User: The target is a DUF35 domain-containing protein from Ramlibacter henchirensis.

Target sequence: MQQPTPPKASVARVDAGAPQRPAYACSHCQACGFNNFPPADVCPKCWSEKAELQDLSSQGVLYSYTTIGSADALQYVGYVDLPENVRVFGLLNTKQAPVCGVPVTLSAVRAPGSGPCFVFDLTARQGA

Starting minibinder sequence: MLTRSFKLEDKNGNKYLLYQWLDEKTGKVLMIEIRQPKDGKSELVAQFIDPEEIKEVLKLFFN

This is the structural model for those sequences.
Amino acid sequence: MQQPTPPKASVARVDAGAPQRPAYACSHCQACGFNNFPPADVCPKCWSEKAELQDLSSQGVLYSYTTIGSADALQYVGYVDLPENVRVFGLLNTKQAPVCGVPVTLSAVRAPGSGPCFVFDLTARQGA
Amino acid sequence: MLTRSFKLEDKNGNKYLLYQWLDEKTGKVLMIEIRQPKDGKSELVAQFIDPEEIKEVLKLFFN
């Protein structure tokens, strides 16, 4: 796979960086209200440094999905919308194609490699 | 999993966040992402999971 190389890369260096933080969290900007995932000490929308670490809901709504793997062992991966207005990519722990819009619940966090590090189970719907 | 964020600015003044995703036990960088805000959300611009790609990205931006 190709490495990204900025076309005029003389300014492509990074700063000293923020402290390490839990991956399943967001940062809430106190200046503009943007909820950023993954969390950062600076708001990427307005660049205020008044961004505060905030827990993320374990429950969200499936926005989209696709399949990965072989026909014998298809896995579903997709984007989950959380109530904090952030979108998280994860593995959908299901053997059948899910329906977009269904509720899902974070069930595990694992190392990335064979798939996304966040794992969501389908949540049983009340009154469904 | 842990993350560490870094400010990234290109020559045109475009601003991004670069994230290292780290193993909690070893501190090893397992993934690198570059993100920017778009349509009210933090959009993934680039993602590097292959160990050789991670080494080259770390060399490019941090050495």
């Amino acid at each position: 796979m190709q490495q990204p190389t900025p076309p005029k890369a003389s300014v492509a260096r990074v700063d000293a960086g923020a402290p390490q933080r839990p991956a399943y969290a967001c940062s809430h900007c106190q200046a503009c209200g943007f909820n950023n995932f993954p969390p950062a000490d600076v708001c990427p929308k307005c660049w205020s440094e008044k961004a505060e670490l905030q827990d993320l809901s374990s429950q969200g709504v499936l926005y989209s999905y696709t399949t990965i793997g072989s026909a014998d062992a298809l896995q579903y991966v997709g984007y989950v919308d959380l109530p904090e207005n952030v979108r998280v990519f994860g593995l959908l722990n299901t053997k059948q194609a899910p329906v977009c819009g269904v509720p899902v619940t974070l069930s595990a966090v694992r190392a990335p490699g064979s798939g996304p590090c966040f794992v969501f189970d389908l949540t049983a719907r009340q009154g469904a | 999993m842990l993350t560490r964020s870094f400010k990234l600015e290109d020559k045109n003044g475009n601003k991004y966040l670069l994230y290292q995703w780290l193993d909690e036990k070893t501190g090893k960088v397992l993934m690198i992402e570059i993100r920017q805000p778009k349509d009210g959300k933090s959009e993934l611009v680039a993602q590097f999971i292959d160990p050789e790609e991670i080494k080259e990205v770390l060399k490019l931006f941090f050495n």

All structures and binding effects here are model predictions, not experimental findings.

In the binder's first strand, T3 pairs backbones with target R21 and touches A23, while K7 contacts target D15, V42 and W47 and salt-bridges E49. Might T3N/K7L make a weaker binder?

Reply: Yes, weaker by prediction. N3 keeps the backbone pairing, but L7 only grazes target V14 and W47. Losing the lysine's salt bridge and backbone bonds to target D15 probably contributes. The parent sequence stays.

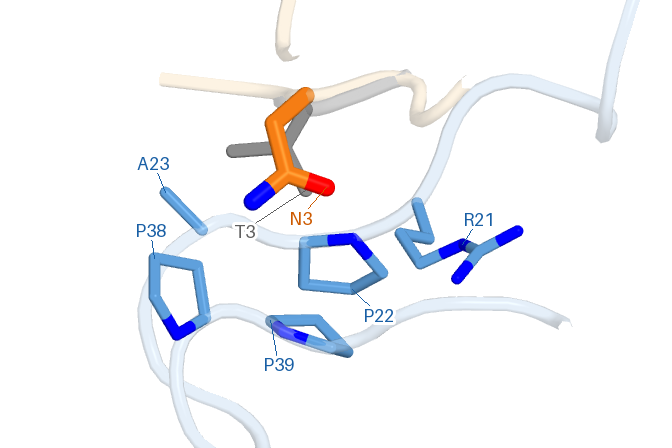
T3N beside target R21, A23 and P39, with the old side chain gray, the new one orange and target residues blue. These views use one predicted model apiece and draw its polar contacts as dashes; the text follows the consensus of the predictions, so the two can differ.

User: Binder R4 hydrogen-bonds to the backbone of target A16 and A18, and binder S42 to target N36 and the F37 backbone. Would binding be better or worse after R4V/S42Y?

Reply: Far worse, the model predicts. It cannot place this mutant reliably, so the new contacts are unknown. Tyrosine may be too bulky for the serine's site, but either substitution could be responsible.

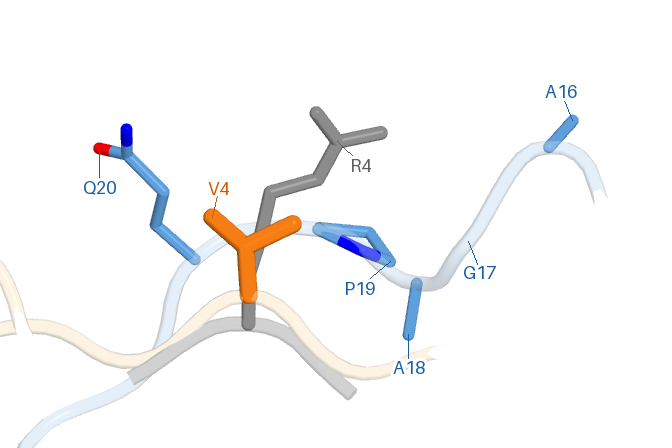
R4V overlaid on the parent's pose, near target A16, A18 and Q20.

User: Binder L2 lies against target Q20 and R21, and binder L17, in the second strand, against target P44. Does L2Y/L17R do anything to binding?

Reply: Yes, it weakens predicted binding. Y2 also reaches target P22 and R17 salt-bridges target D41, but the contact with P44 goes. The charge pair may be poor compensation for that nonpolar contact.

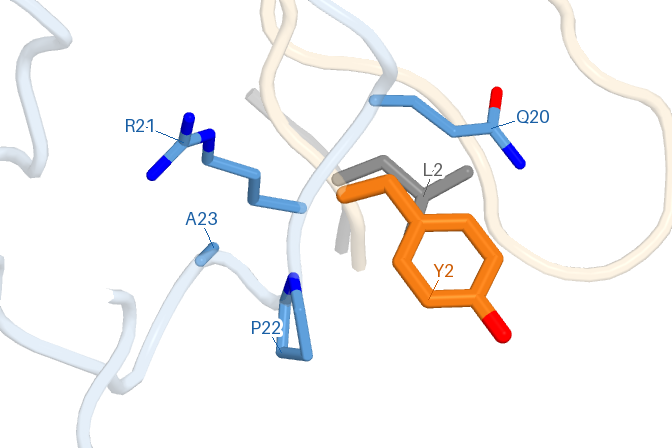
L2Y beside target Q20, R21 and P22.

User: Binder R4 bonds to the backbone of target A16 and A18, and binder L8 touches target A12. Would R4Y/L8K weaken binding?

Reply: Yes, the predicted loss is large, and the binder sits differently. Y4 rests on target A18, P19 and Q20, K8 hardly reaches the target, and binder S5 loses its backbone bond to target A18. A charge at position 8 may suit this nonpolar stretch poorly.

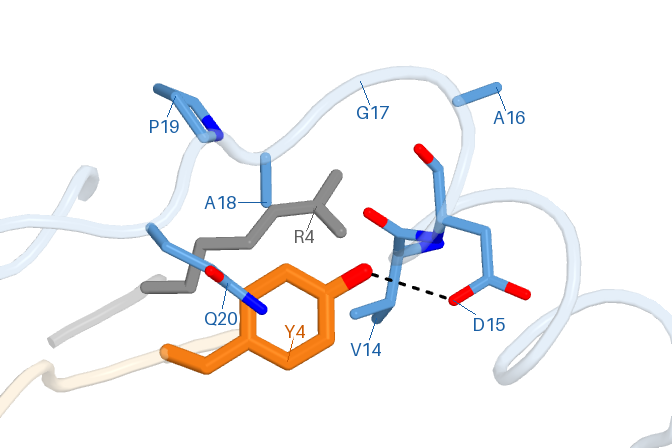
R4Y along the target loop from V14 to Q20.

User: Binder E9 only brushes target V11 to R13, and L60, in the binder's helix, brushes target P4. Better or worse after E9D/L60M?

Reply: Worse, according to the prediction. D9 just skims target S10, and M60 meets target K8. Binder S5 loses its bond to target A18, suggesting a disturbed first strand, though the cause is unclear.

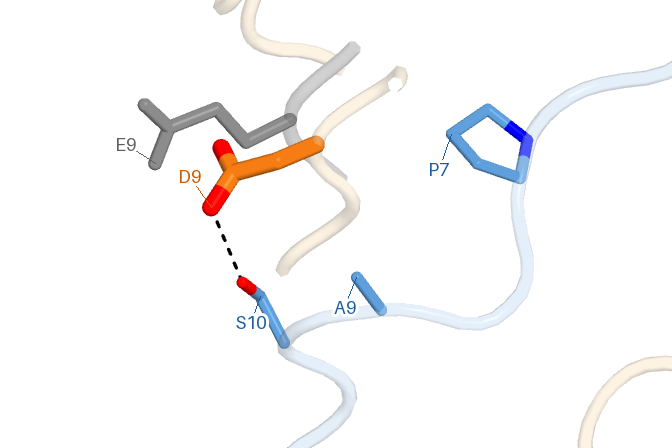
E9D near target P7, A9 and S10.

User: Binder Y19 and S42 both hydrogen-bond to target N36, and to the backbone of target P38 and F37 respectively. Does Y19V/S42N affect binding at all?

Reply: Yes, predicted binding falls sharply, and no dependable arrangement emerges. Both hydroxyls serving target N36 are gone, so this polar cluster probably matters, although their separate contributions are unknown.

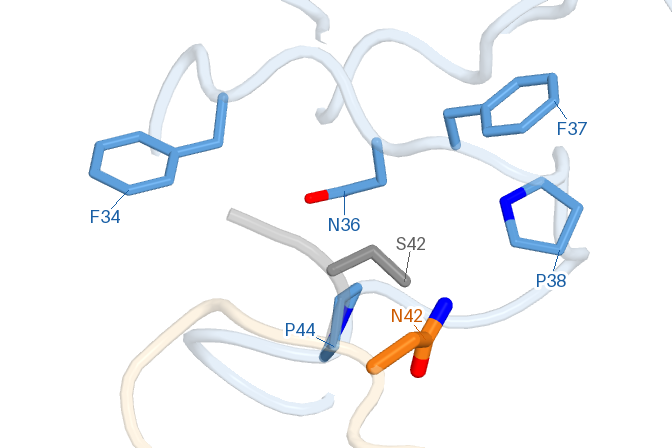
S42N near target N36, F37 and P38.

User: Binder L17 rests on target P44, while binder L22 has only a glancing contact with target Q20. I wonder whether L17K/L22H gives a weaker binder.

Reply: Yes, much weaker in the model, which finds no convincing complex. As with L17R, a positive charge replaces the leucine beside target P44, hinting that this spot prefers a nonpolar partner. L22H could also contribute.

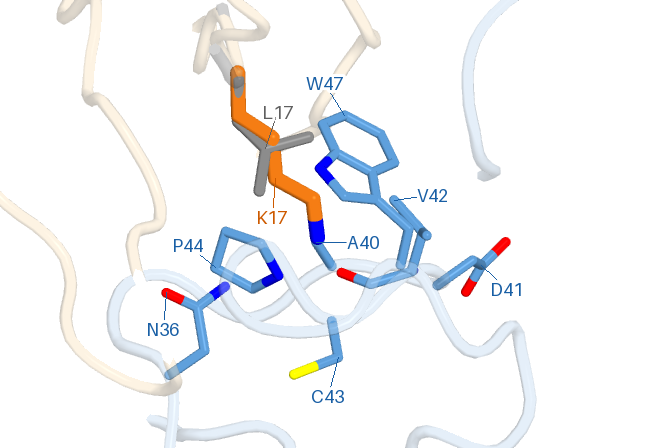
L17K overlaid on the parent's pose, near target D41, P44 and W47.

User: Binder T3 pairs with target R21 and touches A23, and binder E53 scarcely meets target Q3. Would T3I/E53Q bind better or worse?

Reply: Neither; predicted binding is similar. I3 keeps the backbone bond and adds contact with target P38 and P39, while Q53 makes no lasting contact. Isoleucine, branched like threonine, seems to fit the strand, but contacts lost nearby may offset its gains. The parent sequence is still the starting design.

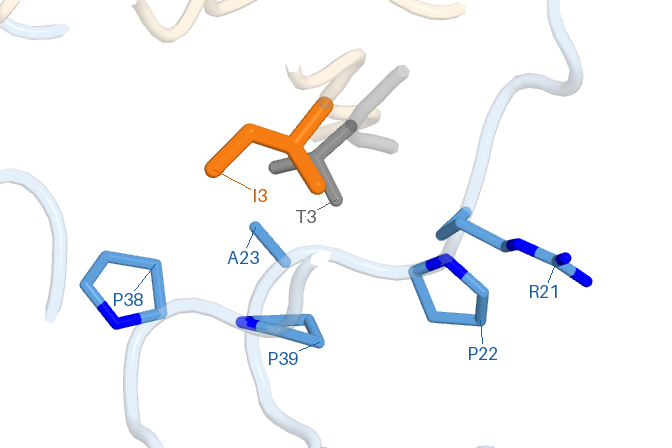
T3I among target R21, A23, P38 and P39.

User: Binder R4 bonds to the target's A16 and A18 backbone. Binder K41, in the fourth strand, hydrogen-bonds to target N85 and sits near the likewise positive R87. Does R4I/K41F change binding?

Reply: Yes, it strengthens predicted binding, and this mutant becomes the parent sequence. I4 lies against target A18 and Q20, and F41 against target N85, V86 and R87. The ring probably relieves charge repulsion while covering more surface, though the credit cannot be divided. Losing R4's hydrogen bonds is apparently tolerable, so that alone is unlikely to explain the R4V and R4Y mutants.

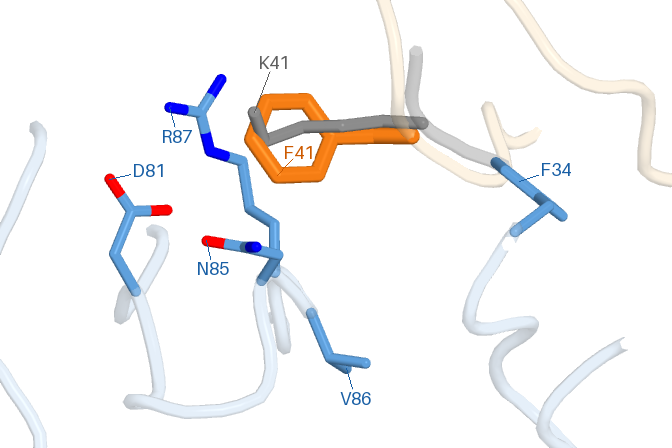
K41F beside target N85, V86 and R87.

User: Binder D10 lightly touches target P6 and S10, and binder K11 now pairs backbones with target S10. Might D10E/K11E weaken binding?

Reply: Yes, greatly, by prediction, and the binder moves. E10 only skims target A9, E11 has no persistent contact, and binder M1 loses its backbone bond to target A23. The charge reversal may unsettle the turn after the first strand.

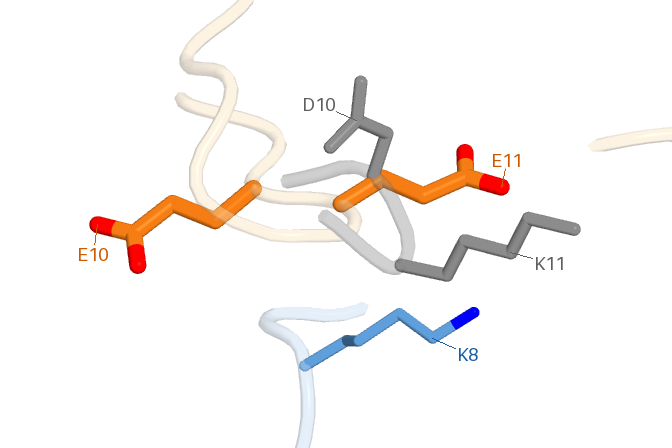
D10E/K11E near target K8, with the parent overlaid on the new pose.

User: Binder Y16 grazes target W47, and binder V45 has no regular target contact. Better or worse after Y16I/V45T?

Reply: Far worse in the prediction, with the binder repositioned. I16 still grazes target W47 and T45 stays clear, so the contacts don't explain it. These residues may support the binder's own fold.

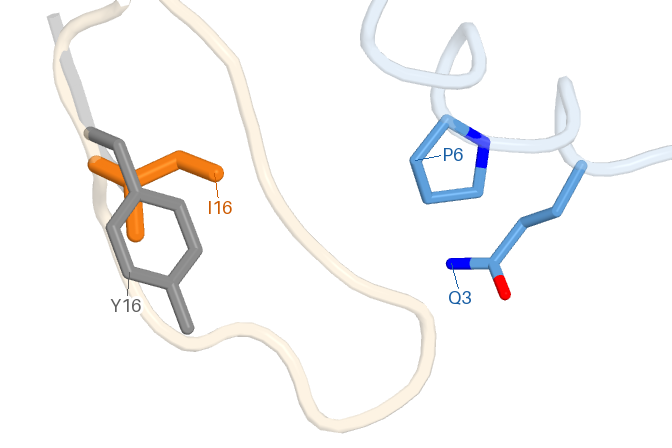
Y16I with target Q3 and P6.

User: Binder D10 brushes target P6 and S10, while binder L60 now makes no consistent contact. Does D10W/L60Y do anything to binding?

Reply: Yes, it weakens modelled binding considerably. W10 hardly touches the target, while Y60 hydrogen-bonds to the backbone of target P6, P7 and K8. However, the binder shifts, and its M1 and T3 lose their backbone bonds to target A23 and R21. That strand pairing seems worth more than the new contacts.

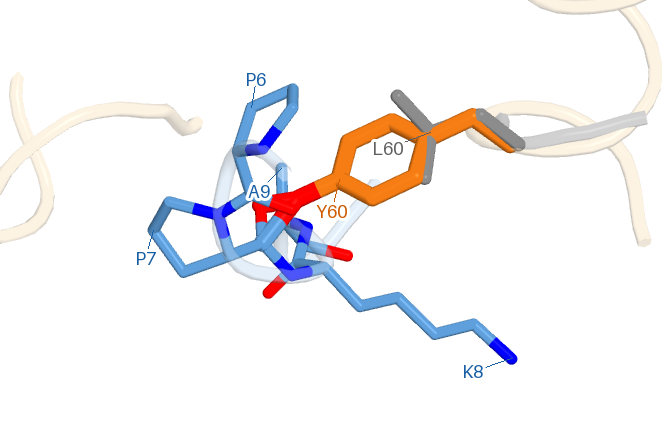
L60Y beside target P6, P7 and K8, with the parent overlaid on the new pose.

User: In the binder's helix, F61 touches target V11 and F62 touches target V14. Is F61I/F62Y a weaker binder?

Reply: Yes, it is predicted to be weaker. Both new residues contact target V14, and position 61 leaves V11. Isoleucine may cover this nonpolar patch less well than a ring, or the hydroxyl at 62 may be unwelcome.

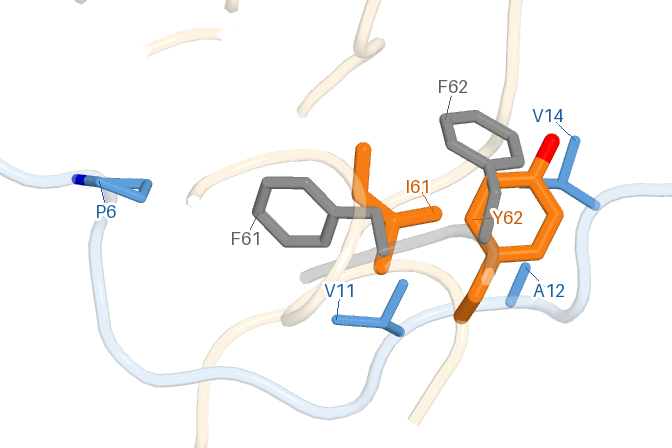
F61I/F62Y near target V11, A12 and V14.

User: Binder L8 and F61 both lie against target V11. Would binding be better or worse after L8V/F61Y?

Reply: Better, the model predicts, so this becomes the parent sequence. V8 touches target V14, and Y61 spans target V11 and V14. Valine suits a strand and may leave room for the ring to cover both target valines, though neither substitution is seen alone.

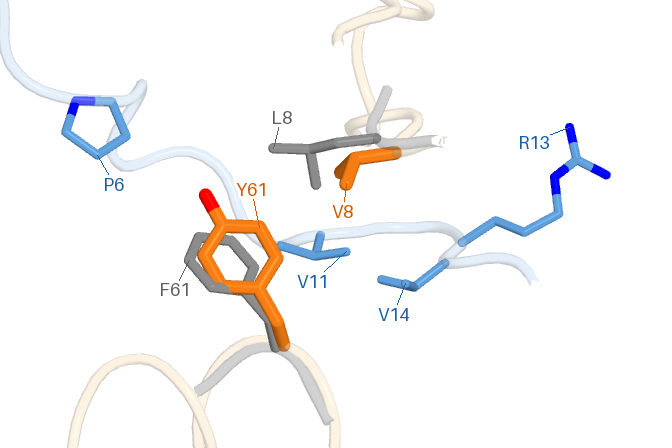
L8V/F61Y near target V11, R13 and V14.

User: Binder K15 rests against target W47, and binder F62 against target V14. Does K15E/F62W affect binding?

Reply: Yes, predicted binding drops steeply and the binder settles differently. E15 hydrogen-bonds to target W47, but W62 leaves target V14 for P6 and P7, and binder S5 loses its bond to target A18. Tryptophan may be too large for the V14 patch.

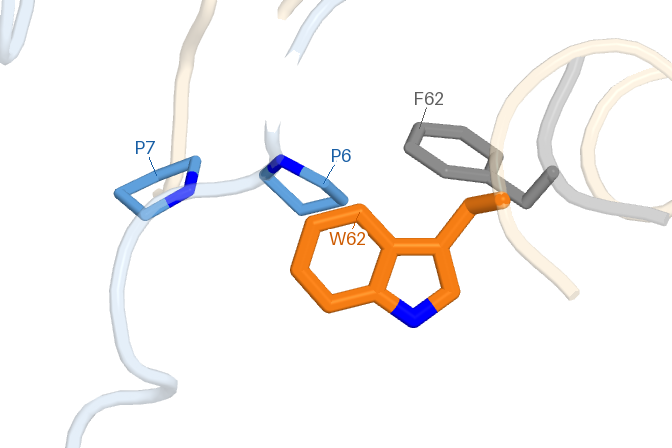
F62W beside target P6 and P7, with the parent overlaid on the new pose.

User: Binder F6 covers target V14, A16 and G17, and binder Y19 hydrogen-bonds to target N36 and the P38 backbone. Could F6Y/Y19L make a weaker binder?

Reply: Yes, far weaker by prediction. Y6 keeps the same neighbors, whereas L19 touches target P38 but has no hydroxyl for either bond. Together with the Y19V mutant, this points to Y19 as an anchor, without clearing F6Y.

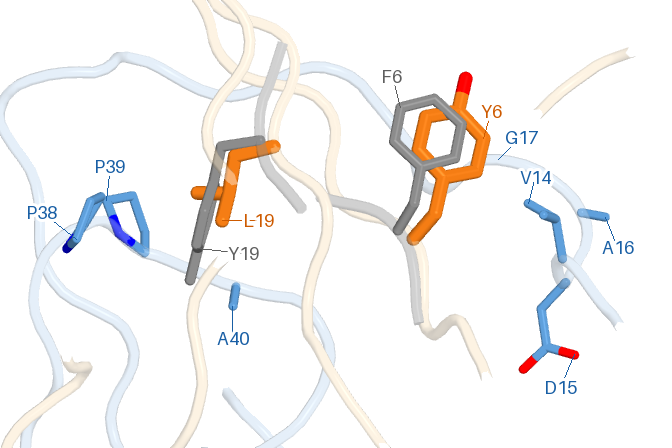
F6Y/Y19L near target V14, A16, G17 and P38.

User: Binder R35 contacts target P38, and binder F41 covers target N85, V86 and R87. Better or worse after R35H/F41Q?

Reply: Worse, going by the model. H35 still meets target P38, but Q41 leaves its patch and merely brushes target F34. That supports the idea that a ring at 41 helps.

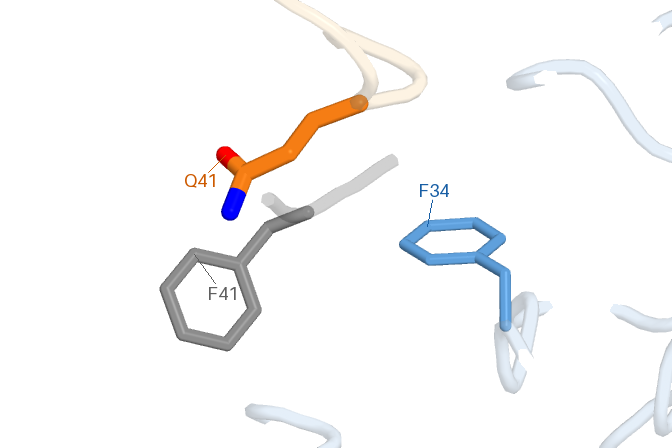
F41Q near target F34, with the parent overlaid on the new pose.

User: Binder F6 covers target V14, A16 and G17. Binder E9 now pairs backbones with target A12 and R13 and salt-bridges R13. Does F6Q/E9S do anything to binding?

Reply: Yes, it weakens predicted binding. Q6 only skims the target around V14, and S9 grazes target P7. Losing both the nonpolar cover and the salt bridge probably loosens the strand's hold on the target loop.

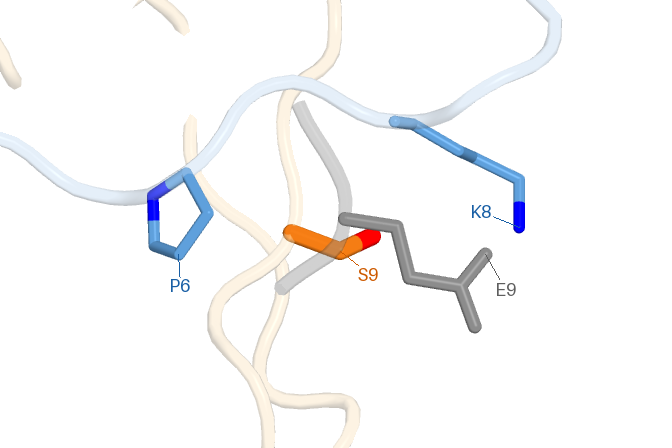
E9S near target P6 and K8, with the parent overlaid on the new pose.

User: Which design is best overall, and what does this target want?

Reply: The best carries R4I/L8V/K41F/F61Y. It is predicted to bind far better than the start, with a confidently modelled interface.

Final sequence: MLTISFKVEDKNGNKYLLYQWLDEKTGKVLMIEIRQPKDGFSELVAQFIDPEEIKEVLKLYFN

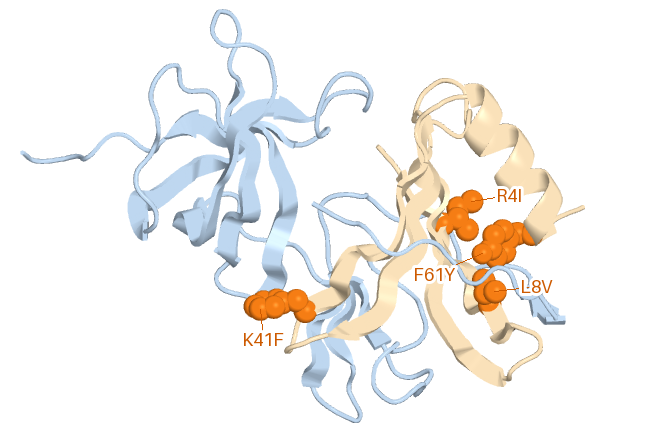
The final complex, target pale blue and binder pale orange, with side chains that differ from the start as orange spheres.

The predictions favor a first strand whose backbone pairs with the target loop from A12 to A23, through binder M1, T3, S5, K7 and E9. Isoleucine suits binder position 4 and is tolerated at 3, while glutamate at 9 complements target R13.

They also favor nonpolar cover for target V11 and V14 from binder F6, V8, Y61 and F62, leucine at 17 against target P44, and a ring at 41 against target N85 to R87. Binder Y19 and S42 appear best kept for their hydrogen bonds to target N36 and the nearby backbone. Binder W21, never varied, lies against target A23, P38, C117 and F118.

Since the substitutions come in pairs, the cautions are inferences. The predictions argue against positive charge at binder positions 8, 17 and 41, removing the hydroxyl at 19, enlarging S42 or F62, and gaining peripheral contacts at the expense of the strand pairing.